The target is a DUF6894 domain-containing protein from Microvirga.

Target sequence: MPLFFFHIRGVRQELSRDELGLEFPDVQTVYHETFCAARDIAIELTACGRSPRGCTIEVMNAAGELVFELPFSEALDHQIHHLLRRFLQ

Starting nanobody, numbered sequentially: QVQLQESGGGLVAAGGSLRLSCAASGNILSNAGYGWYRQAPGKERELVASINGYGTAEYADSVKGRFTISRDNAKNTVYLAMASLKPEDTAVYYCAAGALGRFPIYIEDEDLYSYWGQGTQVTVSS

All structures and outcomes here are computed predictions, untested by experiment.

## Round 1: Y115L

The starting binder has no reliable pose, so Tyr115 in its CDR3 has no assignable contacts. What is your call on Y115L: keep, cut or indifferent?

Result: Cut; predicted binding worsens. The pose remains uncertain, so contacts cannot explain why.

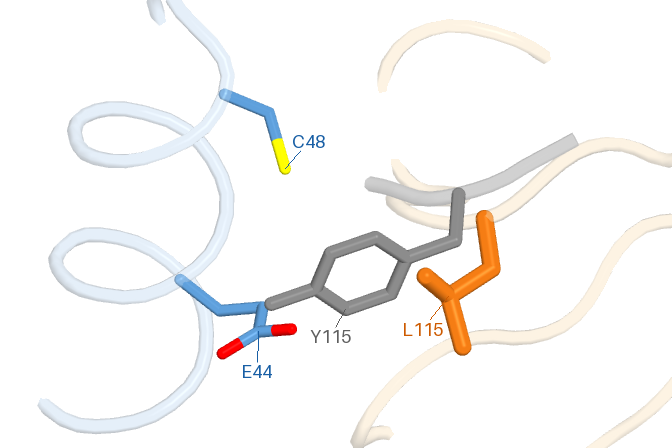
Y115L with target Glu44 and Cys48 (old side chain gray, new orange, target residues blue). These views use one predicted model apiece and draw its polar contacts as dashes; the text goes by what most predictions agree on, which may be fewer bonds.

## Round 2: Y106W

Tyr106, also in the starting CDR3, likewise has no assignable partners. What does Y106W do to binding?

Result: It enhances predicted binding and becomes the running best. A pose emerges, but Trp106 only grazes target Ser16 and Arg17, which hardly explains the gain.

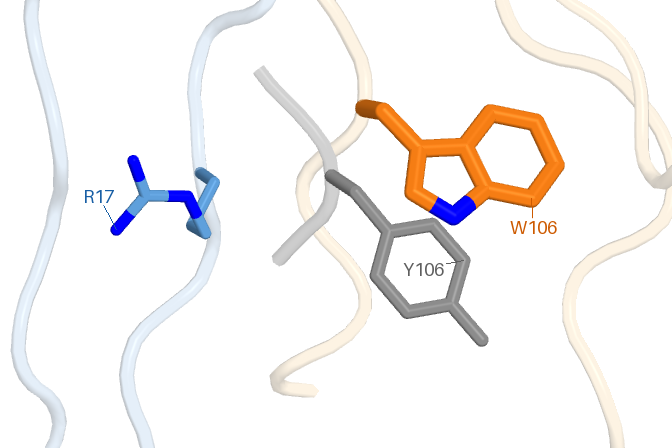
Y106W with target Arg17.

## Round 3: G98K

Gly98 in CDR3 brushes target Glu44. Is the G98K variant predicted to bind more strongly?

Result: No, far more weakly, and without a dependable pose. The loop may need glycine's small size or flexibility here.

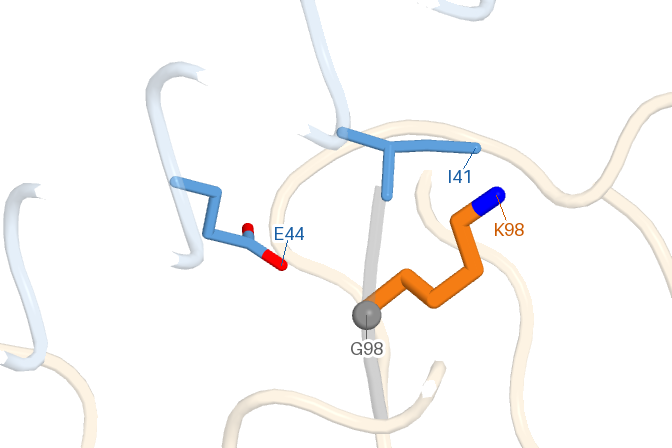
G98K laid onto the earlier pose, with target Ile41 and Glu44.

## Round 4: G98E and D111E

In CDR3, Gly98 lies by target Glu44, while Asp111 forms salt bridges with target Arg12 and Arg50 and a backbone hydrogen bond to Arg50. After G98E and D111E, how well does the nanobody bind?

Result: It is predicted to bind far less well, with no settled pose. Glu98 may crowd the loop or repel Glu44, though neither mutation is tested alone.

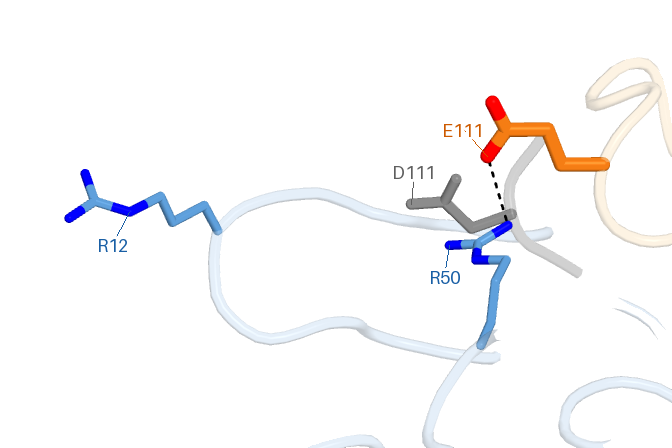
D111E with target Arg12 and Arg50.

## Round 5: A99D and L112G

CDR3's Ala99 rests against target Asp40, Ile41 and Glu44, with a backbone hydrogen bond to Glu44. Binder Leu112 contacts target Ile8. Do A99D and L112G push affinity up or down?

Result: Predicted affinity goes sharply down, and the pose becomes unreliable. Aspartate beside two acidic residues is a plausible cause, but losing the leucine could also matter.

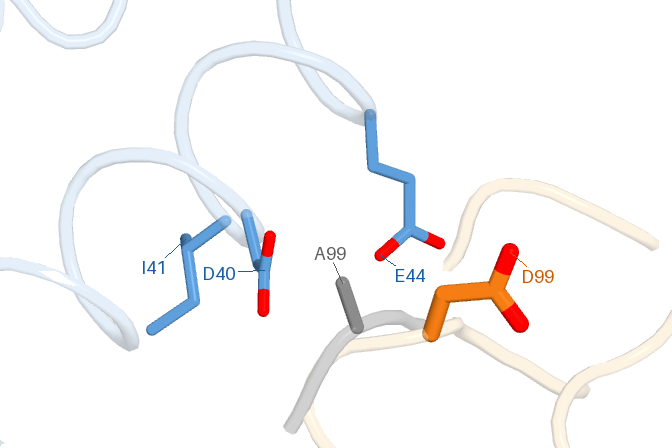
A99D with target Asp40, Ile41 and Glu44.

## Round 6: S114D

Ser114 in CDR3 sits against target Glu44 and hydrogen-bonds to it. Keep, cut or indifferent for S114D?

Result: Cut; modelled binding is much worse, with no trustworthy pose. The mutation probably trades a hydrogen bond for charge repulsion.

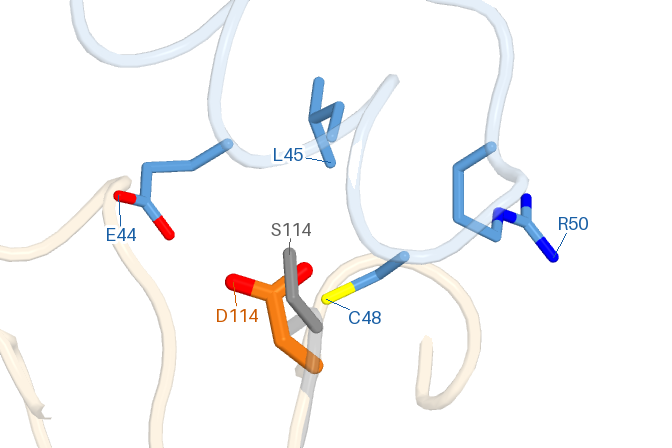
S114D with target Glu44, Leu45, Cys48 and Arg50.

## Round 7: D111L and L112A

Binder Asp111 pairs with target Arg12 and Arg50, and binder Leu112 touches target Ile8. What do D111L and L112A do to binding?

Result: They leave predicted binding about unchanged and are not kept. Leu111 retains only the backbone bond to Arg50, and Ala112 has no stable partner. The pose shifts, bringing binder Leu29, Tyr54 and Glu58 against target Asp40, Leu22 and Leu20, respectively, which may offset the lost CDR3 contacts.

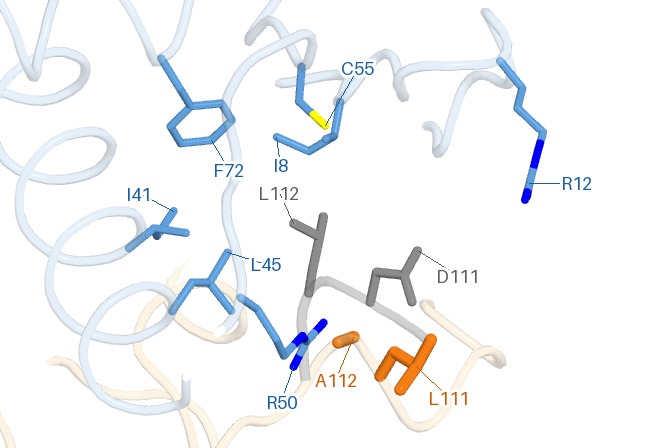
D111L and L112A with target residues including Ile8, Arg12 and Arg50.

## Round 8: T56Q and W106N

Thr56 in CDR2 just reaches target Leu20, and Trp106 in CDR3 skims target Ser16 and Arg17. Is the variant with T56Q and W106N predicted to bind more strongly?

Result: Yes, far more strongly, and it becomes the running best. Gln56 lies against target Leu20 and Leu22 and hydrogen-bonds to the Gly21 backbone, while Asn106 bonds backbone to backbone with Arg17. In the shifted pose, binder Leu29 meets target Asp40, and binder Tyr54 contacts Leu22 and hydrogen-bonds to target Glu33. Glutamine's reach may help, but this round cannot divide the credit.

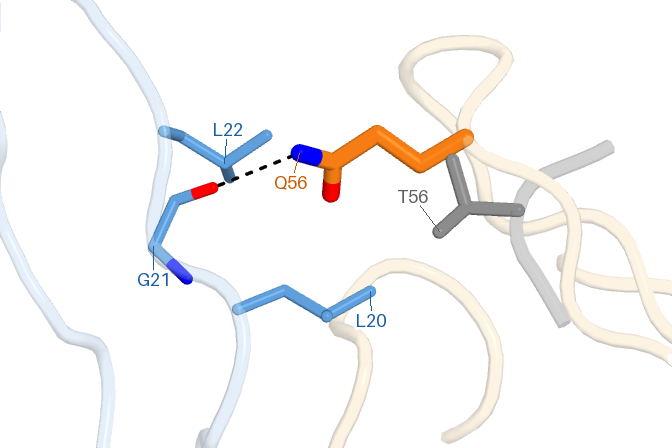
T56Q with target Leu20, Gly21 and Leu22.

## Round 9: F103L and S114R

CDR3's Phe103 nestles among target Phe6, Leu22, Ala37 and Ile41, and binder Ser114 hydrogen-bonds to target Glu44. After F103L and S114R, how well does the nanobody bind?

Result: Far less well, by prediction. Leu103 touches target Phe6, Ala37 and Ile57, while Arg114 leaves Glu44 for target Ala47. Poorer filling of the hydrophobic patch, the lost hydrogen bond, or both could be responsible.

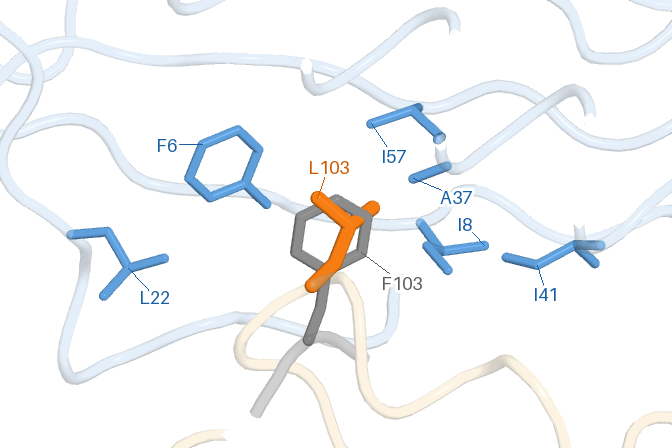
F103L with target Phe6, Ile8, Leu22, Ala37, Ile41 and Ile57.

## Round 10: A99G

Binder Ala99 now contacts target Ile41 and Glu44, still with a backbone bond to Glu44. Does A99G push affinity up or down?

Result: Predicted affinity goes down. Gly99 scarcely reaches either residue, the pose shifts, and the CDR2 hydrogen bonds to target Glu33 and Gly21 disappear. Alanine's methyl group probably helps seat the loop against the helix.

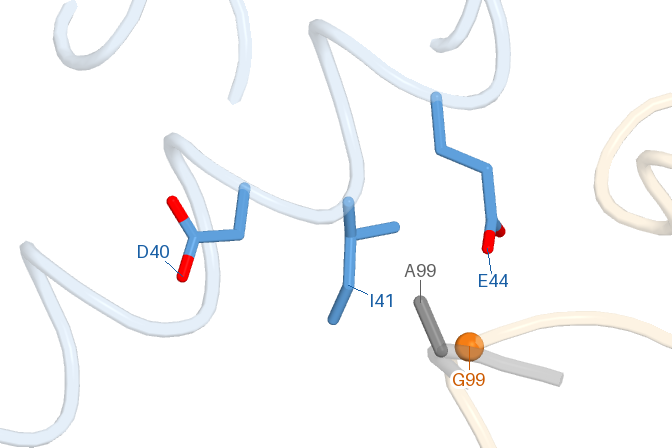
A99G with target Asp40, Ile41 and Glu44.

## Round 11: Q56R and A99L

Binder Gln56 engages target Leu20, Gly21 and Leu22, while binder Ala99 sits on target Ile41 and Glu44. Keep, cut or indifferent for Q56R with A99L?

Result: Cut; computed binding worsens greatly. Arg56 retains only Leu20. Leu99 adds target Asp40, but binder Arg102 loses its salt bridge to target Glu33. Either the missing Gly21 bond or extra bulk at 99 might unsettle the interface.

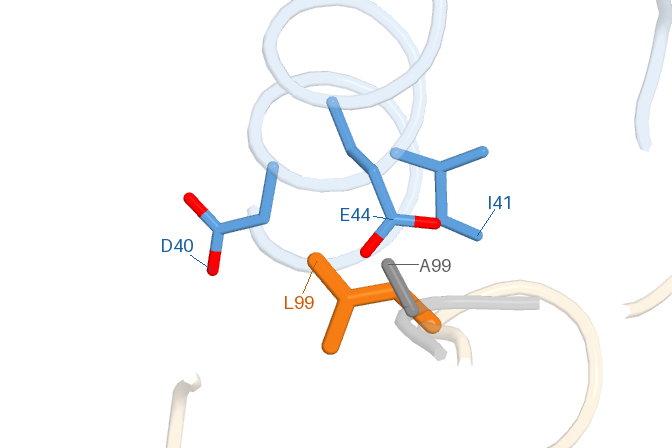
A99L with target Asp40, Ile41 and Glu44.

## Round 12: Q56T

Binder Gln56 spans target Leu20 and Leu22 and bonds to the Gly21 backbone. What does the lone reversion Q56T do to binding?

Result: It impairs predicted binding. Thr56 makes only glancing contact with Leu20. This isolates a contribution from glutamine, probably because it can reach the target backbone.

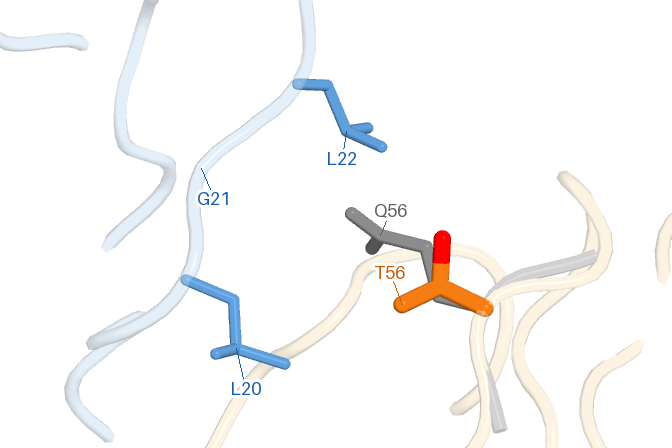
Q56T with target Leu20, Gly21 and Leu22.

## Round 13: F103Y and Y115M

Binder Phe103 contacts target Phe6, Leu22, Ala37 and Ile41, and binder Tyr115 leans on target Glu44 and Cys48. Are F103Y and Y115M predicted to strengthen binding?

Result: No, they are predicted to weaken it greatly, leaving no credible pose. A hydroxyl may be unwelcome in the hydrophobic patch, although losing the ring at 115 could also contribute.

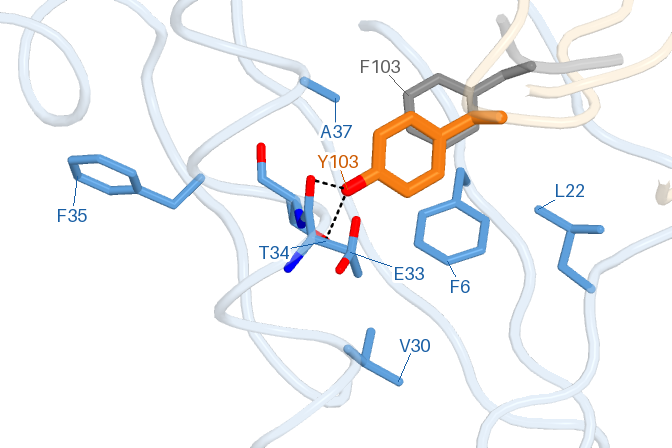
F103Y with target residues including Phe6, Leu22, Glu33 and Ala37.

## Round 14: S114G and Y115R

Binder Ser114 hydrogen-bonds to target Glu44, and its neighbor Tyr115 covers target Glu44 and Cys48. After S114G and Y115R, how well does the nanobody bind?

Result: It is expected to bind much less well. Gly114 grazes target Leu45 and Cys48, and Arg115 keeps only Cys48. Both positions release Glu44, a likely reason for their joint cost.

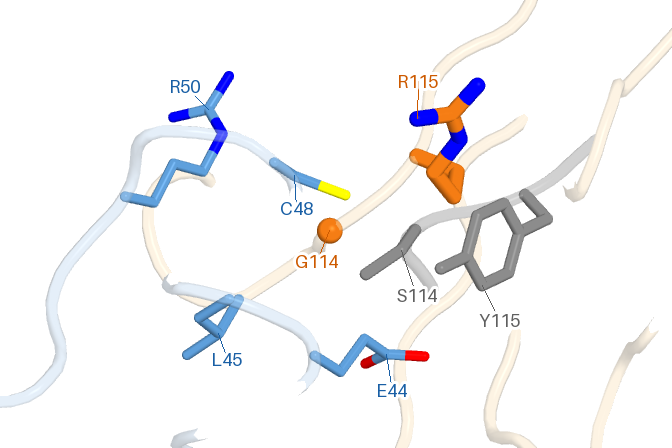
S114G and Y115R with target Glu44, Leu45, Cys48 and Arg50.

## Round 15: P104S

Pro104 in CDR3 rests on target Asp18 and Leu20. Does P104S push affinity up or down?

Result: Predicted affinity goes far up, giving a new running best. Ser104 hydrogen-bonds to target Glu19 and the Arg17 backbone. Some packing is lost elsewhere, but binder Leu100 gains target Ile8 and Leu15, plus a backbone bond to Ser16. Serine offers hydrogen-bond donors and flexibility that proline lacks, probably letting CDR3 settle along the target strand.

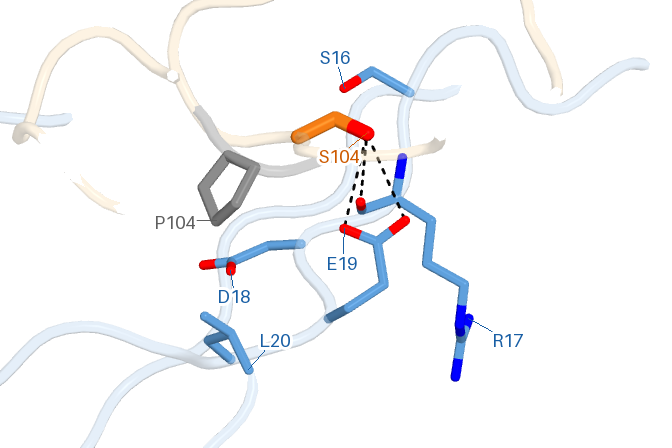
P104S with target Ser16 through Leu20.

## Round 16: Y54I and N106K

CDR2's Tyr54 contacts target Leu22 and Glu33, hydrogen-bonding to the latter. Binder Asn106 now makes a backbone bond to target Glu19. Keep, cut or indifferent for Y54I with N106K?

Result: Cut; predicted binding is far worse. Ile54 keeps only Leu22, Lys106 hardly reaches Glu19, and binder Ser104 and Ile105 also lose their Glu19 bonds. Lost hydrogen bonds at either site could explain the drop.

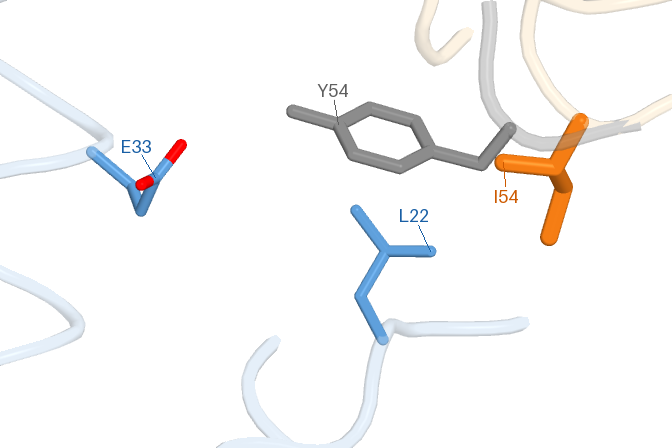
Y54I with target Leu22 and Glu33.

## Round 17: R102Y

Arg102 in CDR3 forms salt bridges with target Glu33 and Asp40 and lies over Ala37. What does R102Y do to binding?

Result: It severely impairs modelled binding. Tyr102 contacts target Ala37 and Ile41, but both salt bridges vanish, as do two hydrogen bonds to target Glu19 elsewhere. This acidic stretch of helix seems to favor a positive partner.

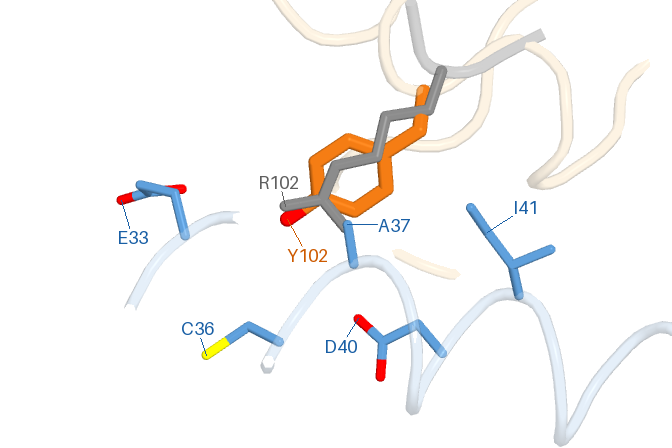
R102Y with target Glu33, Cys36, Ala37, Asp40 and Ile41.

## What the target favors

The best design comes from round 15. It carries T56Q, P104S and Y106N (by way of tryptophan) and is predicted to bind far better than the start.

Final sequence: QVQLQESGGGLVAAGGSLRLSCAASGNILSNAGYGWYRQAPGKERELVASINGYGQAEYADSVKGRFTISRDNAKNTVYLAMASLKPEDTAVYYCAAGALGRFSINIEDEDLYSYWGQGTQVTVSS

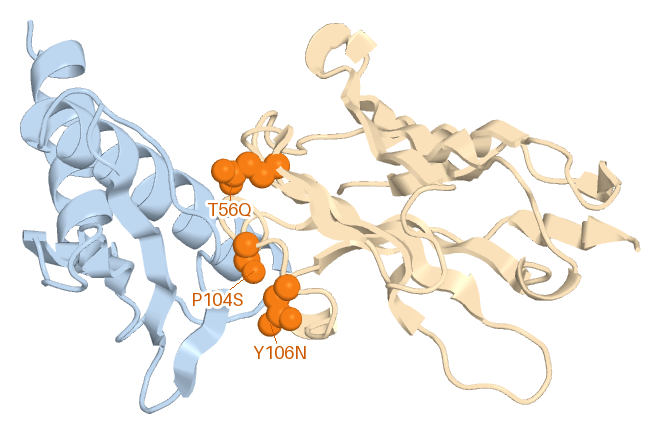
The final complex, with the target pale blue, the binder pale orange and side chains that differ from the start as orange spheres.

Along the target's helix, the predictions favor binder Arg102 bridging target Glu33 and Asp40, a small alanine at 99, and binder Ser114 and Tyr115 against target Glu44. Nonpolar Leu100 and Phe103 on the binder cover the hydrophobic patch around target Phe6, Ile8 and Leu22.

Along target Ser16 to Gly21, they favor hydrogen bonding through binder Gln56 and Ser104 and backbone bonds at positions 100, 105 and 106. Binder Tyr54 adds a hydrogen bond to target Glu33.

They disfavor lysine in place of Gly98, glycine at 99, aspartate at 114, threonine at 56 and tyrosine at 102. Charge or bulk at 99 and replacements for Phe103 also look unfavorable, though that evidence comes only from paired mutations.